User: A tyrosine stands out among small glycines and alanines at this site on bacterial methylated-DNA--protein-cysteine methyltransferase. I have a 72-residue minibinder for it.

Target: MKRYCTIKTPLGDMVALAEGDELSGLWFTDQKYVPADAGDRMHDQDHPLFAELRRQLDAYFAGMLQTFDLPLAPQGTPFQMAVWELLRTIPPGTTTSYGALAVRMAQGRGGRITSARAVGSAVGRNPIDIIIPCHRVIGADGSLTGYAGGLKRKAALLALERGGGLPPG

Starting binder: SSSMSSSELLRRSSRLRRRIERIGGSGASAADRREALRLISSIAQLFEFSDGDDELDDELERLYSFFLDFLQ

Predicted complex (target, then binder):
Amino acid sequence: MKRYCTIKTPLGDMVALAEGDELSGLWFTDQKYVPADAGDRMHDQDHPLFAELRRQLDAYFAGMLQTFDLPLAPQGTPFQMAVWELLRTIPPGTTTSYGALAVRMAQGRGGRITSARAVGSAVGRNPIDIIIPCHRVIGADGSLTGYAGGLKRKAALLALERGGGLPPG
Amino acid sequence: SSSMSSSELLRRSSRLRRRIERIGGSGASAADRREALRLISSIAQLFEFSDGDDELDDELERLYSFFLDFLQ
């Protein structure tokens, strides 16, 4: 049984999705690639996971939290899940390129070449925004390139993590 | 924001592949490896929000595979 709630953040409203006691989704209500609703979601404002998520998100946006500590269960292909796990290793306040990510993916898979489509698509279809930090993947030239939640949000998240606070809206 | 067009990316990627093929992988410089890394990054970036289903995208996928293999 899936449970959901809406979470207010300084960057806009988000939906959180739980599978049992694990977080399976977190996305901005107006973003690209919103996870499909199979009609099995139940609103549950009081779910203990969501209470803890709110507490950590509040601390994160206040600049008081460096890393999230929540049980995650993102849904996807084995390759997508491997990419998302690798994204979680990018420290806050730092970034990586799609190319560095692609090399690391190949290394972790015994040198098997992966497609550019698969790597790019997995980054763009991250189901748990902020906590799986796809916003930390940028162009080799430093350009922000894209983000499912929009480039303004991507810039805000990166600035916050570098200690710059949230930019004026 | 500024990103390289698919046509410019194809041109630069094709030029580097021809150079690596001419001199061999073991003869490639650190600069060649850095450029290959930049090019695979740019190619993967194009597919973040694109289906990548035209002939230009297919050639970029082949160039990406060449560079990823070269970098290993």

How do they meet?

Expert: That tyrosine, Y98, begins one target helix, and A116 and R117 begin another. The binder lays its second and third helices across them. All structures and binding effects here come from computation, with none measured.

User: The first candidate has S41R in helix 2, with D57E and Y64R in helix 3. How does it fare?

Expert: The combination is predicted to be very harmful. Binder S41 normally hydrogen-bonds to the backbone of target Y98 and G99, Y64 rests against target A102 and T114 through A116, and D57 only grazes target R117. The candidate has no reliable placement. Long, charged arginines may fit these close contacts poorly, but no single edit can be blamed.

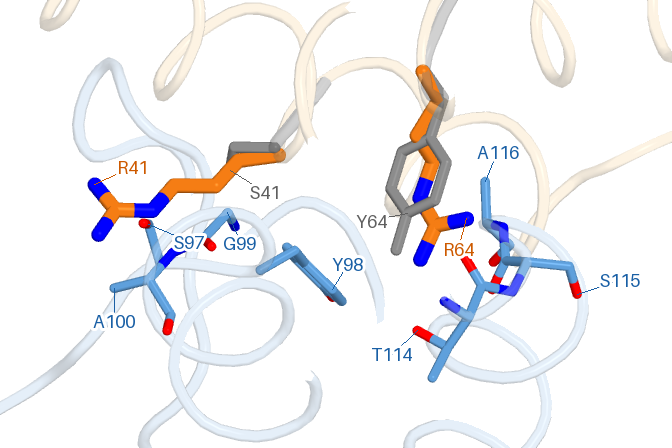
Y64R and S41R overlaid on the earlier pose near target Y98, G99 and T114 through A116, with old side chains gray, new ones orange and target residues blue. Each close-up shows one of several predicted models, with close polar atoms joined by dashes; only those that persist from model to model count as bonds in the text.

User: What about D58N and E61Q in helix 3?

Expert: They are predicted to be harmful. Both original acids form salt bridges with target R117, and the neutral amides lose them. Binder Q61 keeps a hydrogen bond to the backbone of target A116 but loses the one to R117. Negative charge probably suits this spot, where an arginine adjoins the exposed NH groups of a helix start.

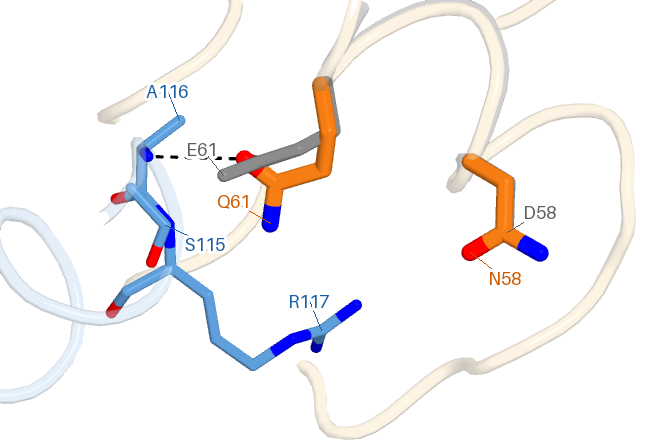
E61Q and D58N beside target S115, A116 and R117.

User: And I40N and S41M, with G52D in the loop after helix 2?

Expert: This set is predicted to be severely harmful. In the current lead, I40 touches target G99, S41 bonds to the backbone there, and the backbone of G52 bonds to target R117. No dependable arrangement emerges afterward, so crowding at binder position 41 is only one possible cause.

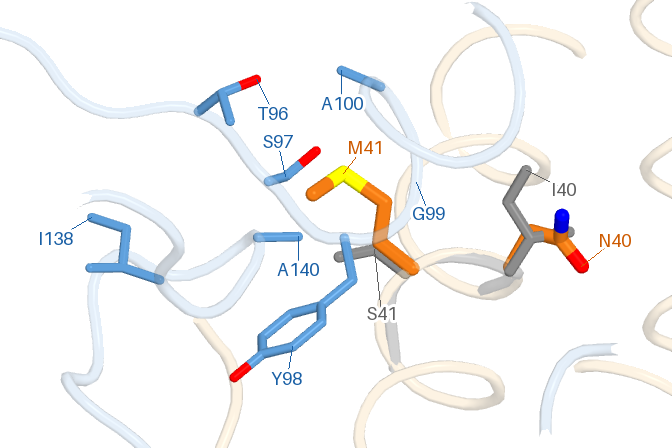
S41M and I40N overlaid on the earlier pose near target Y98, G99 and A140.

User: What does S41D do alone?

Expert: It is predicted to be harmful. Binder D41 keeps the serine's hydrogen bonds and adds one to the backbone of target A140, while binder R38 loses its contact with A140. The cost of stripping water from a carboxylate may outweigh the extra bond.

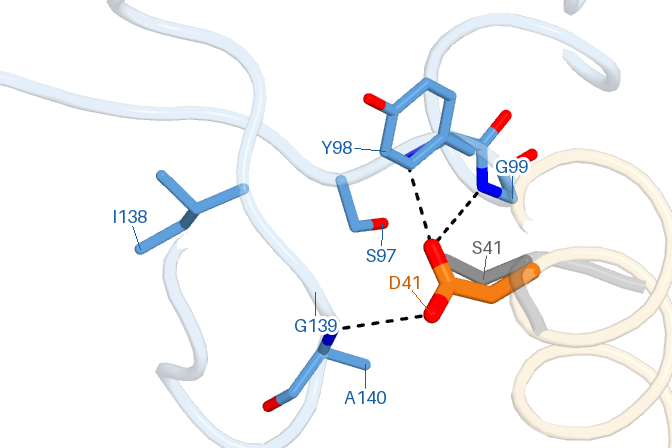
S41D among target Y98, G99, G139 and A140.

User: Suppose two tryptophans go in, S41W and the loop edit D51W.

Expert: The prediction is that they are very harmful. Binder D51 only brushes target R117, whereas S41 sits right against the backbone of target Y98 and G99. The candidate cannot be placed with confidence. Too little room at position 41 seems the likelier cause, though the pair does not isolate it.

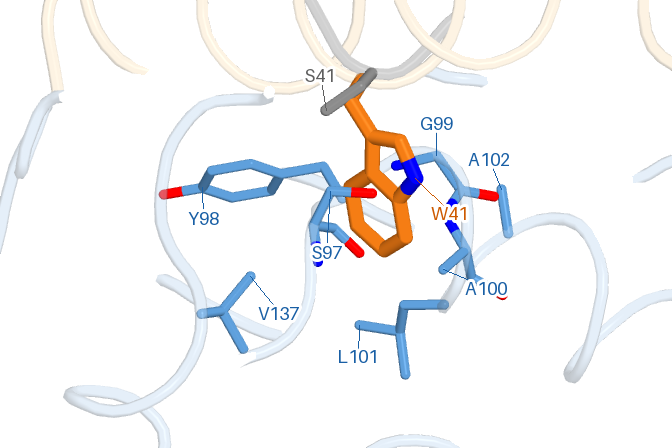
S41W overlaid on the earlier pose near target S97 through A102.

User: How about S2D near the N-terminus, A44F in helix 2 and L71Q in helix 3?

Expert: Together they are predicted to be highly harmful. All three original residues touch the target only lightly, yet the candidate's position becomes uncertain. Binder A44 faces target Y98, A116, V119 and G120, and may occupy a gap too shallow for a phenyl ring.

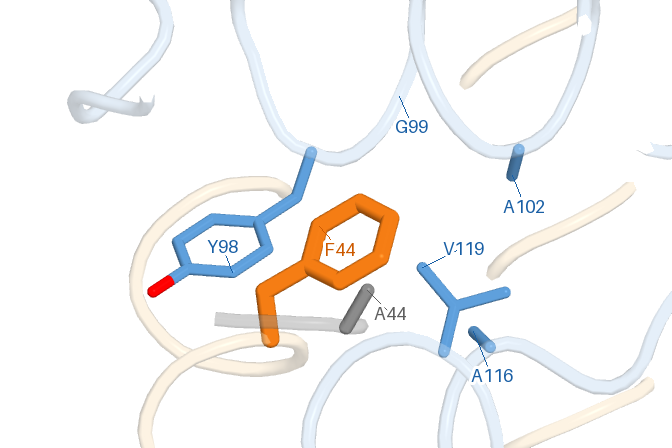
A44F near target Y98, A116 and V119.

User: What happens with F49I, just past helix 2?

Expert: That edit is predicted to be harmful. The binder's F49 spreads over target K32, Y33, G124 and G146 through A148. Isoleucine loses that packing and makes only a backbone hydrogen bond to target Y33, so it apparently cannot cover the patch in this setting.

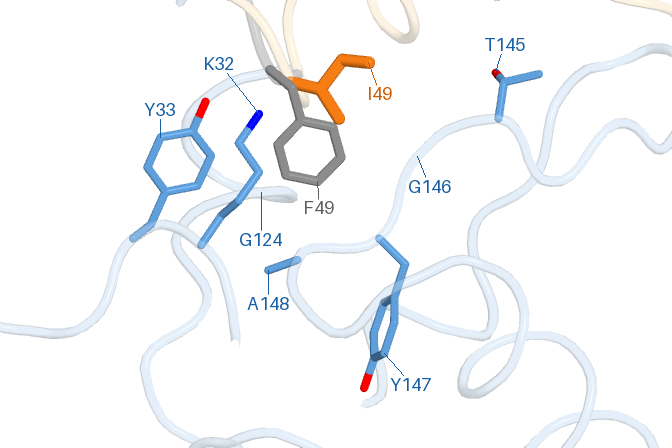
F49I beside target K32, Y33 and G146 through A148.

User: And S41D paired with E48Q, at the end of helix 2?

Expert: A harmful effect is predicted. Binder Q48 retains the glutamate's hydrogen bond to target Y98, and D41 again reaches target A140. The binder loses R38's contact with A140 and G52's bond to target R117. Neutralizing position 48 does not appear to rescue the aspartate.

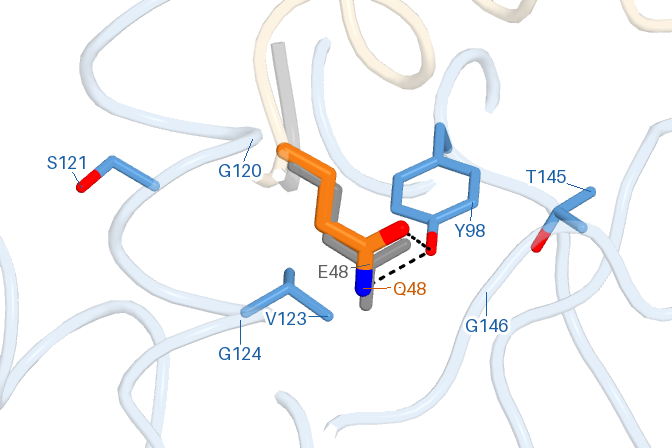
E48Q near target Y98, G120 and G124.

User: What if the only edit is E48V?

Expert: Valine is predicted to be helpful, and this candidate becomes the current lead. Binder V48 gives up the hydrogen bond to target Y98 but still lies against that residue, and touches target G120 in place of G124. Binder Y64 also loses its hold on target T114. A compact nonpolar side chain plausibly suits a surface of tyrosine and glycine better than a partly buried acid.

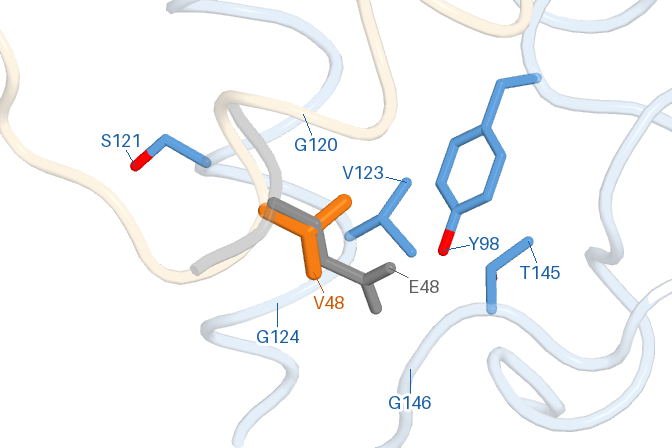
E48V near target Y98, G120 and G124.

User: On that lead, what do L37R and F47L in helix 2 do, with Q72K at the C-terminus?

Expert: They are predicted to be very harmful. In the current lead, L37 contacts target G99, F47 lies on target A116 and R117, and Q72 bonds to target G111. The candidate has no trustworthy pose. Lost aromatic packing or added positive charge could each contribute.

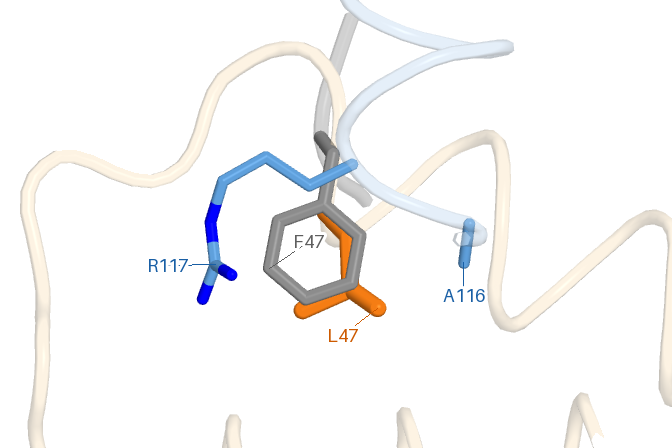
F47L overlaid on the earlier pose beside target A116 and R117.

User: How does S41D fare with V48 present?

Expert: Here it is predicted to be strongly harmful. Binder D41 bonds to the backbone of target Y98, G99 and A140, and its packing shifts from Y98 to G139 and A140. These contacts do not explain so large a penalty.

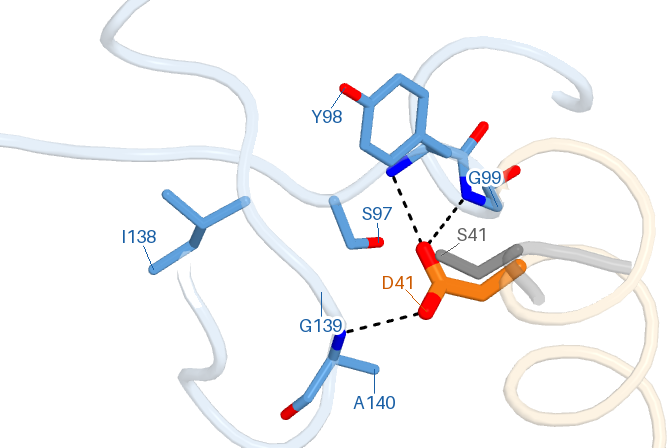
S41D beside target Y98, G99, G139 and A140.

User: And S41D together with I43M in helix 2 and Y64F?

Expert: This trio is predicted to be helpful, and all three edits join the current lead. Binder D41 makes the same backbone bonds, now fitting closely against target Y98 and G99 as well. M43, like the isoleucine, only skims target A116. Binder F64 and L68 both gain contact with target T114, although R38, L68 and Q72 lose interactions elsewhere.

Since S41D alone sets the same lead back, one or both partner edits must matter. Removing the hydroxyl at position 64 may let the helices settle differently, but no candidate tests that separately.

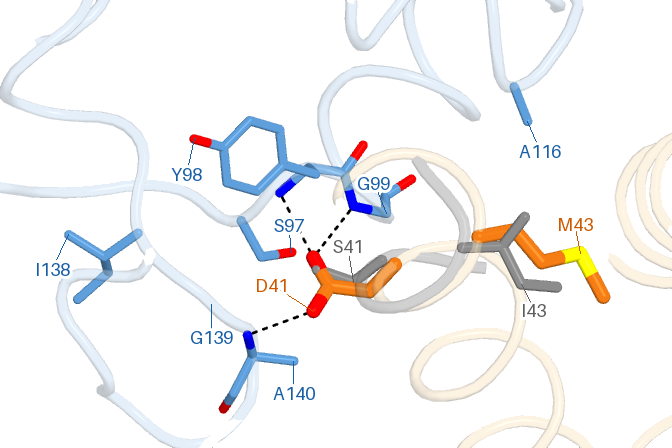
S41D and I43M with target Y98, G99, A116 and A140.

User: What does D41I do from there?

Expert: It is predicted to be severely harmful, and no convincing complex forms. An isoleucine side chain cannot accept the hydrogen bonds that aspartate takes from the backbone of target Y98, G99 and A140. It probably leaves those polar groups without a partner while crowding them.

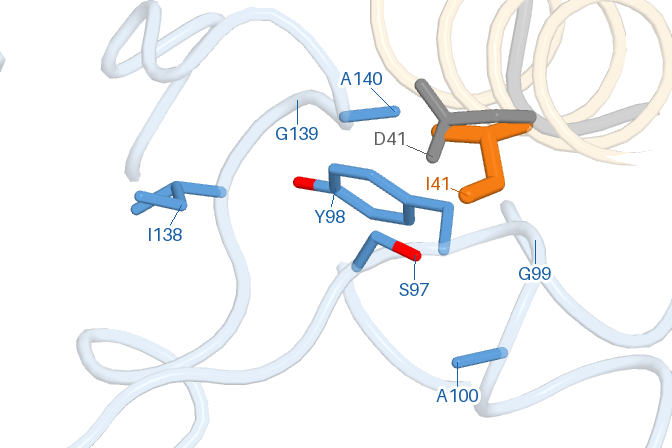
D41I overlaid on the earlier pose near target Y98, G99 and A140.

User: How about A44G with L68Q in helix 3?

Expert: The pair is predicted to be very harmful. Binder L68 normally covers target A102, V103, A106 and T114, while A44 sits lightly near target V119. The new contacts are too uncertain to read. Glycine may loosen helix 2, and glutamine may suit the largely nonpolar patch poorly.

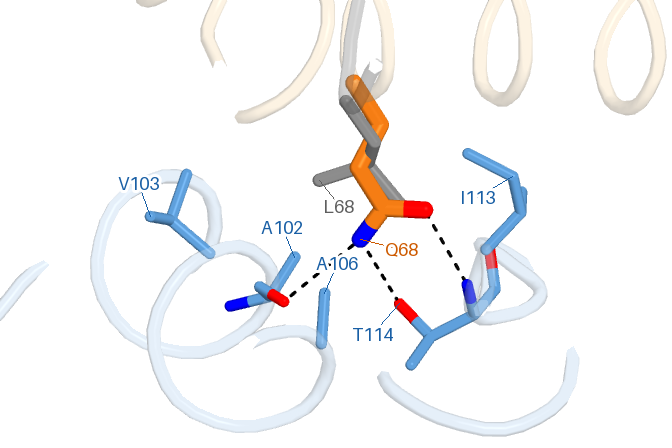
L68Q near target A102, V103, A106 and T114.

User: And A28S, in the loop before helix 2?

Expert: It is predicted to be harmless, with essentially no change. Neither side chain makes a lasting contact with the target, which probably explains the indifference. The current lead keeps A28.

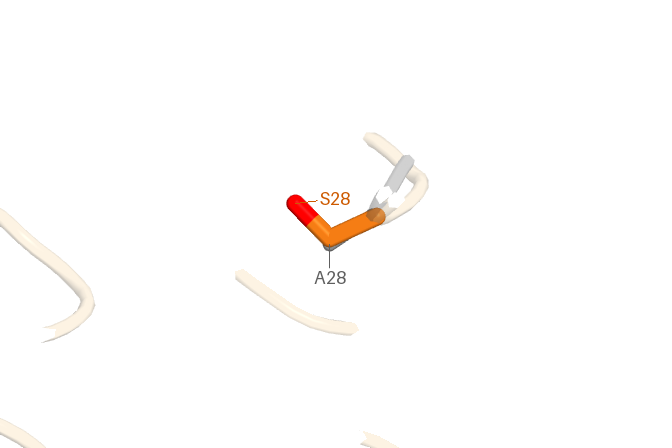
A28S, with no target residue close enough to be drawn.

User: What about L68Q by itself?

Expert: Even alone, it is predicted to be highly harmful. Binder Q68 forms hydrogen bonds with target A102 and T114 but loses the leucine's packing against A102, V103 and A106. The new polar bonds seem a poor trade for hydrophobic coverage.

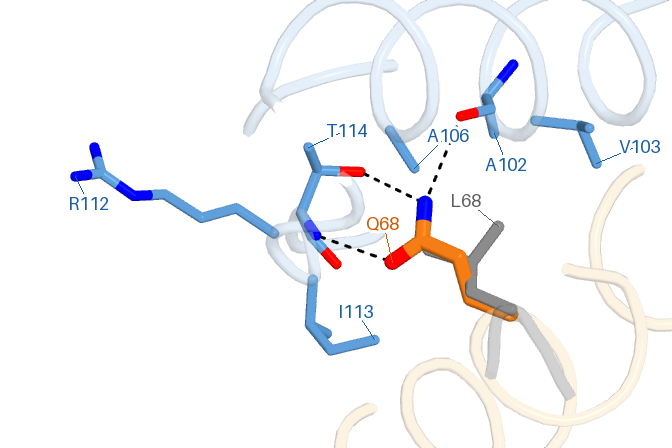
L68Q beside target A102, V103, A106 and T114.

User: What happens when F49I comes with L46R in helix 2?

Expert: The two are predicted to be helpful, giving a new current lead. Binder I49 now retains much of the phenylalanine's footprint, touching target K32, G146 and Y147 and keeping a backbone bond to Y33. Binder V48 gains target G146, and the backbone of F47 bonds to target R125.

Position 46 has no stable target contact before or after, so any contribution from it is presumably indirect. The contrast with the earlier F49I candidate could come from R46 or from the edits adopted in between.

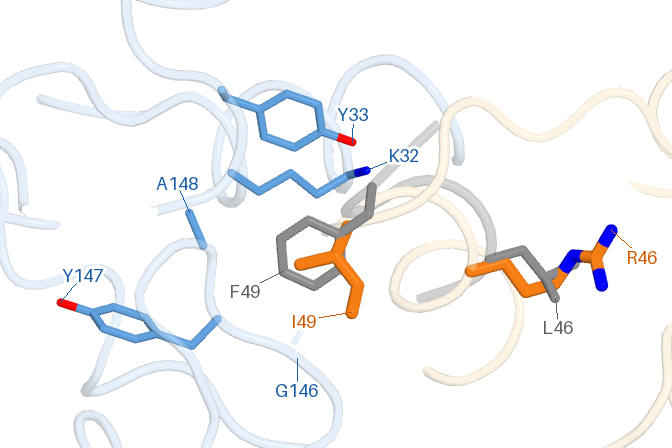
F49I and L46R with target K32, Y33 and G146 through A148.

User: And R38Y in helix 2?

Expert: The edit is predicted to be harmless but brings no gain, so it is not carried forward. Binder Y38 grazes target A140 and D141, where the arginine has no steady contact. Binder I49 gains target A148 but loses its bond to Y33, and the salt bridges from binder D51 to target R125 and binder D57 to target R117 disappear. These changes may cancel or matter little.

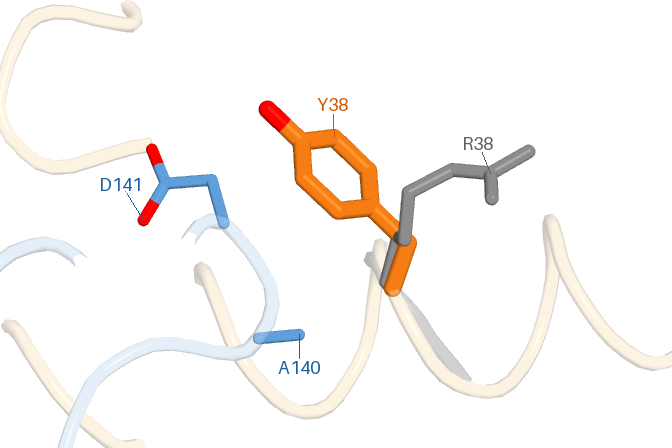
R38Y near target A140 and D141.

User: Which design is best overall?

Expert: It is the current lead, carrying S41D, I43M, L46R, E48V, F49I and Y64F. Its predicted binding is far better than the starting design's, and its interface is modelled with confidence.

Final binder: SSSMSSSELLRRSSRLRRRIERIGGSGASAADRREALRLIDSMAQRFVISDGDDELDDELERLFSFFLDFLQ

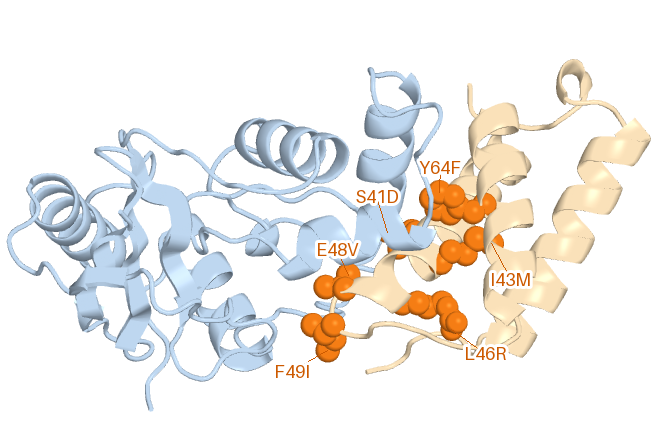
The whole final complex, with the target pale blue, the binder pale orange and side chains that differ from the start as orange spheres.

User: So what does this target want from a binder?

Expert: The predictions favor hydrogen-bond acceptors at the target's two helix starts. Binder position 41 needs a small polar side chain facing target Y98 and G99: serine, or aspartate, which pays off only alongside I43M and Y64F. Near target A116 and R117, they favor keeping the binder's acids, tested as the pair D58 and E61, with E61 bonding to the backbone.

Around those anchors they favor nonpolar packing: binder V48 on target Y98 and G120, an aromatic ring at 64 against target A102 and T114 through A116, and L68 over target A102, V103 and A106. Position 49 takes a hydrophobic residue whose best shape depends on the other edits. Binder I40, A44 and F47 also line the interface and seem worth keeping, though they are only changed in combinations.

The predictions argue against bulky or nonpolar residues at 41, neutralizing both acids near target R117, and trading the packing at 68 for hydrogen bonds.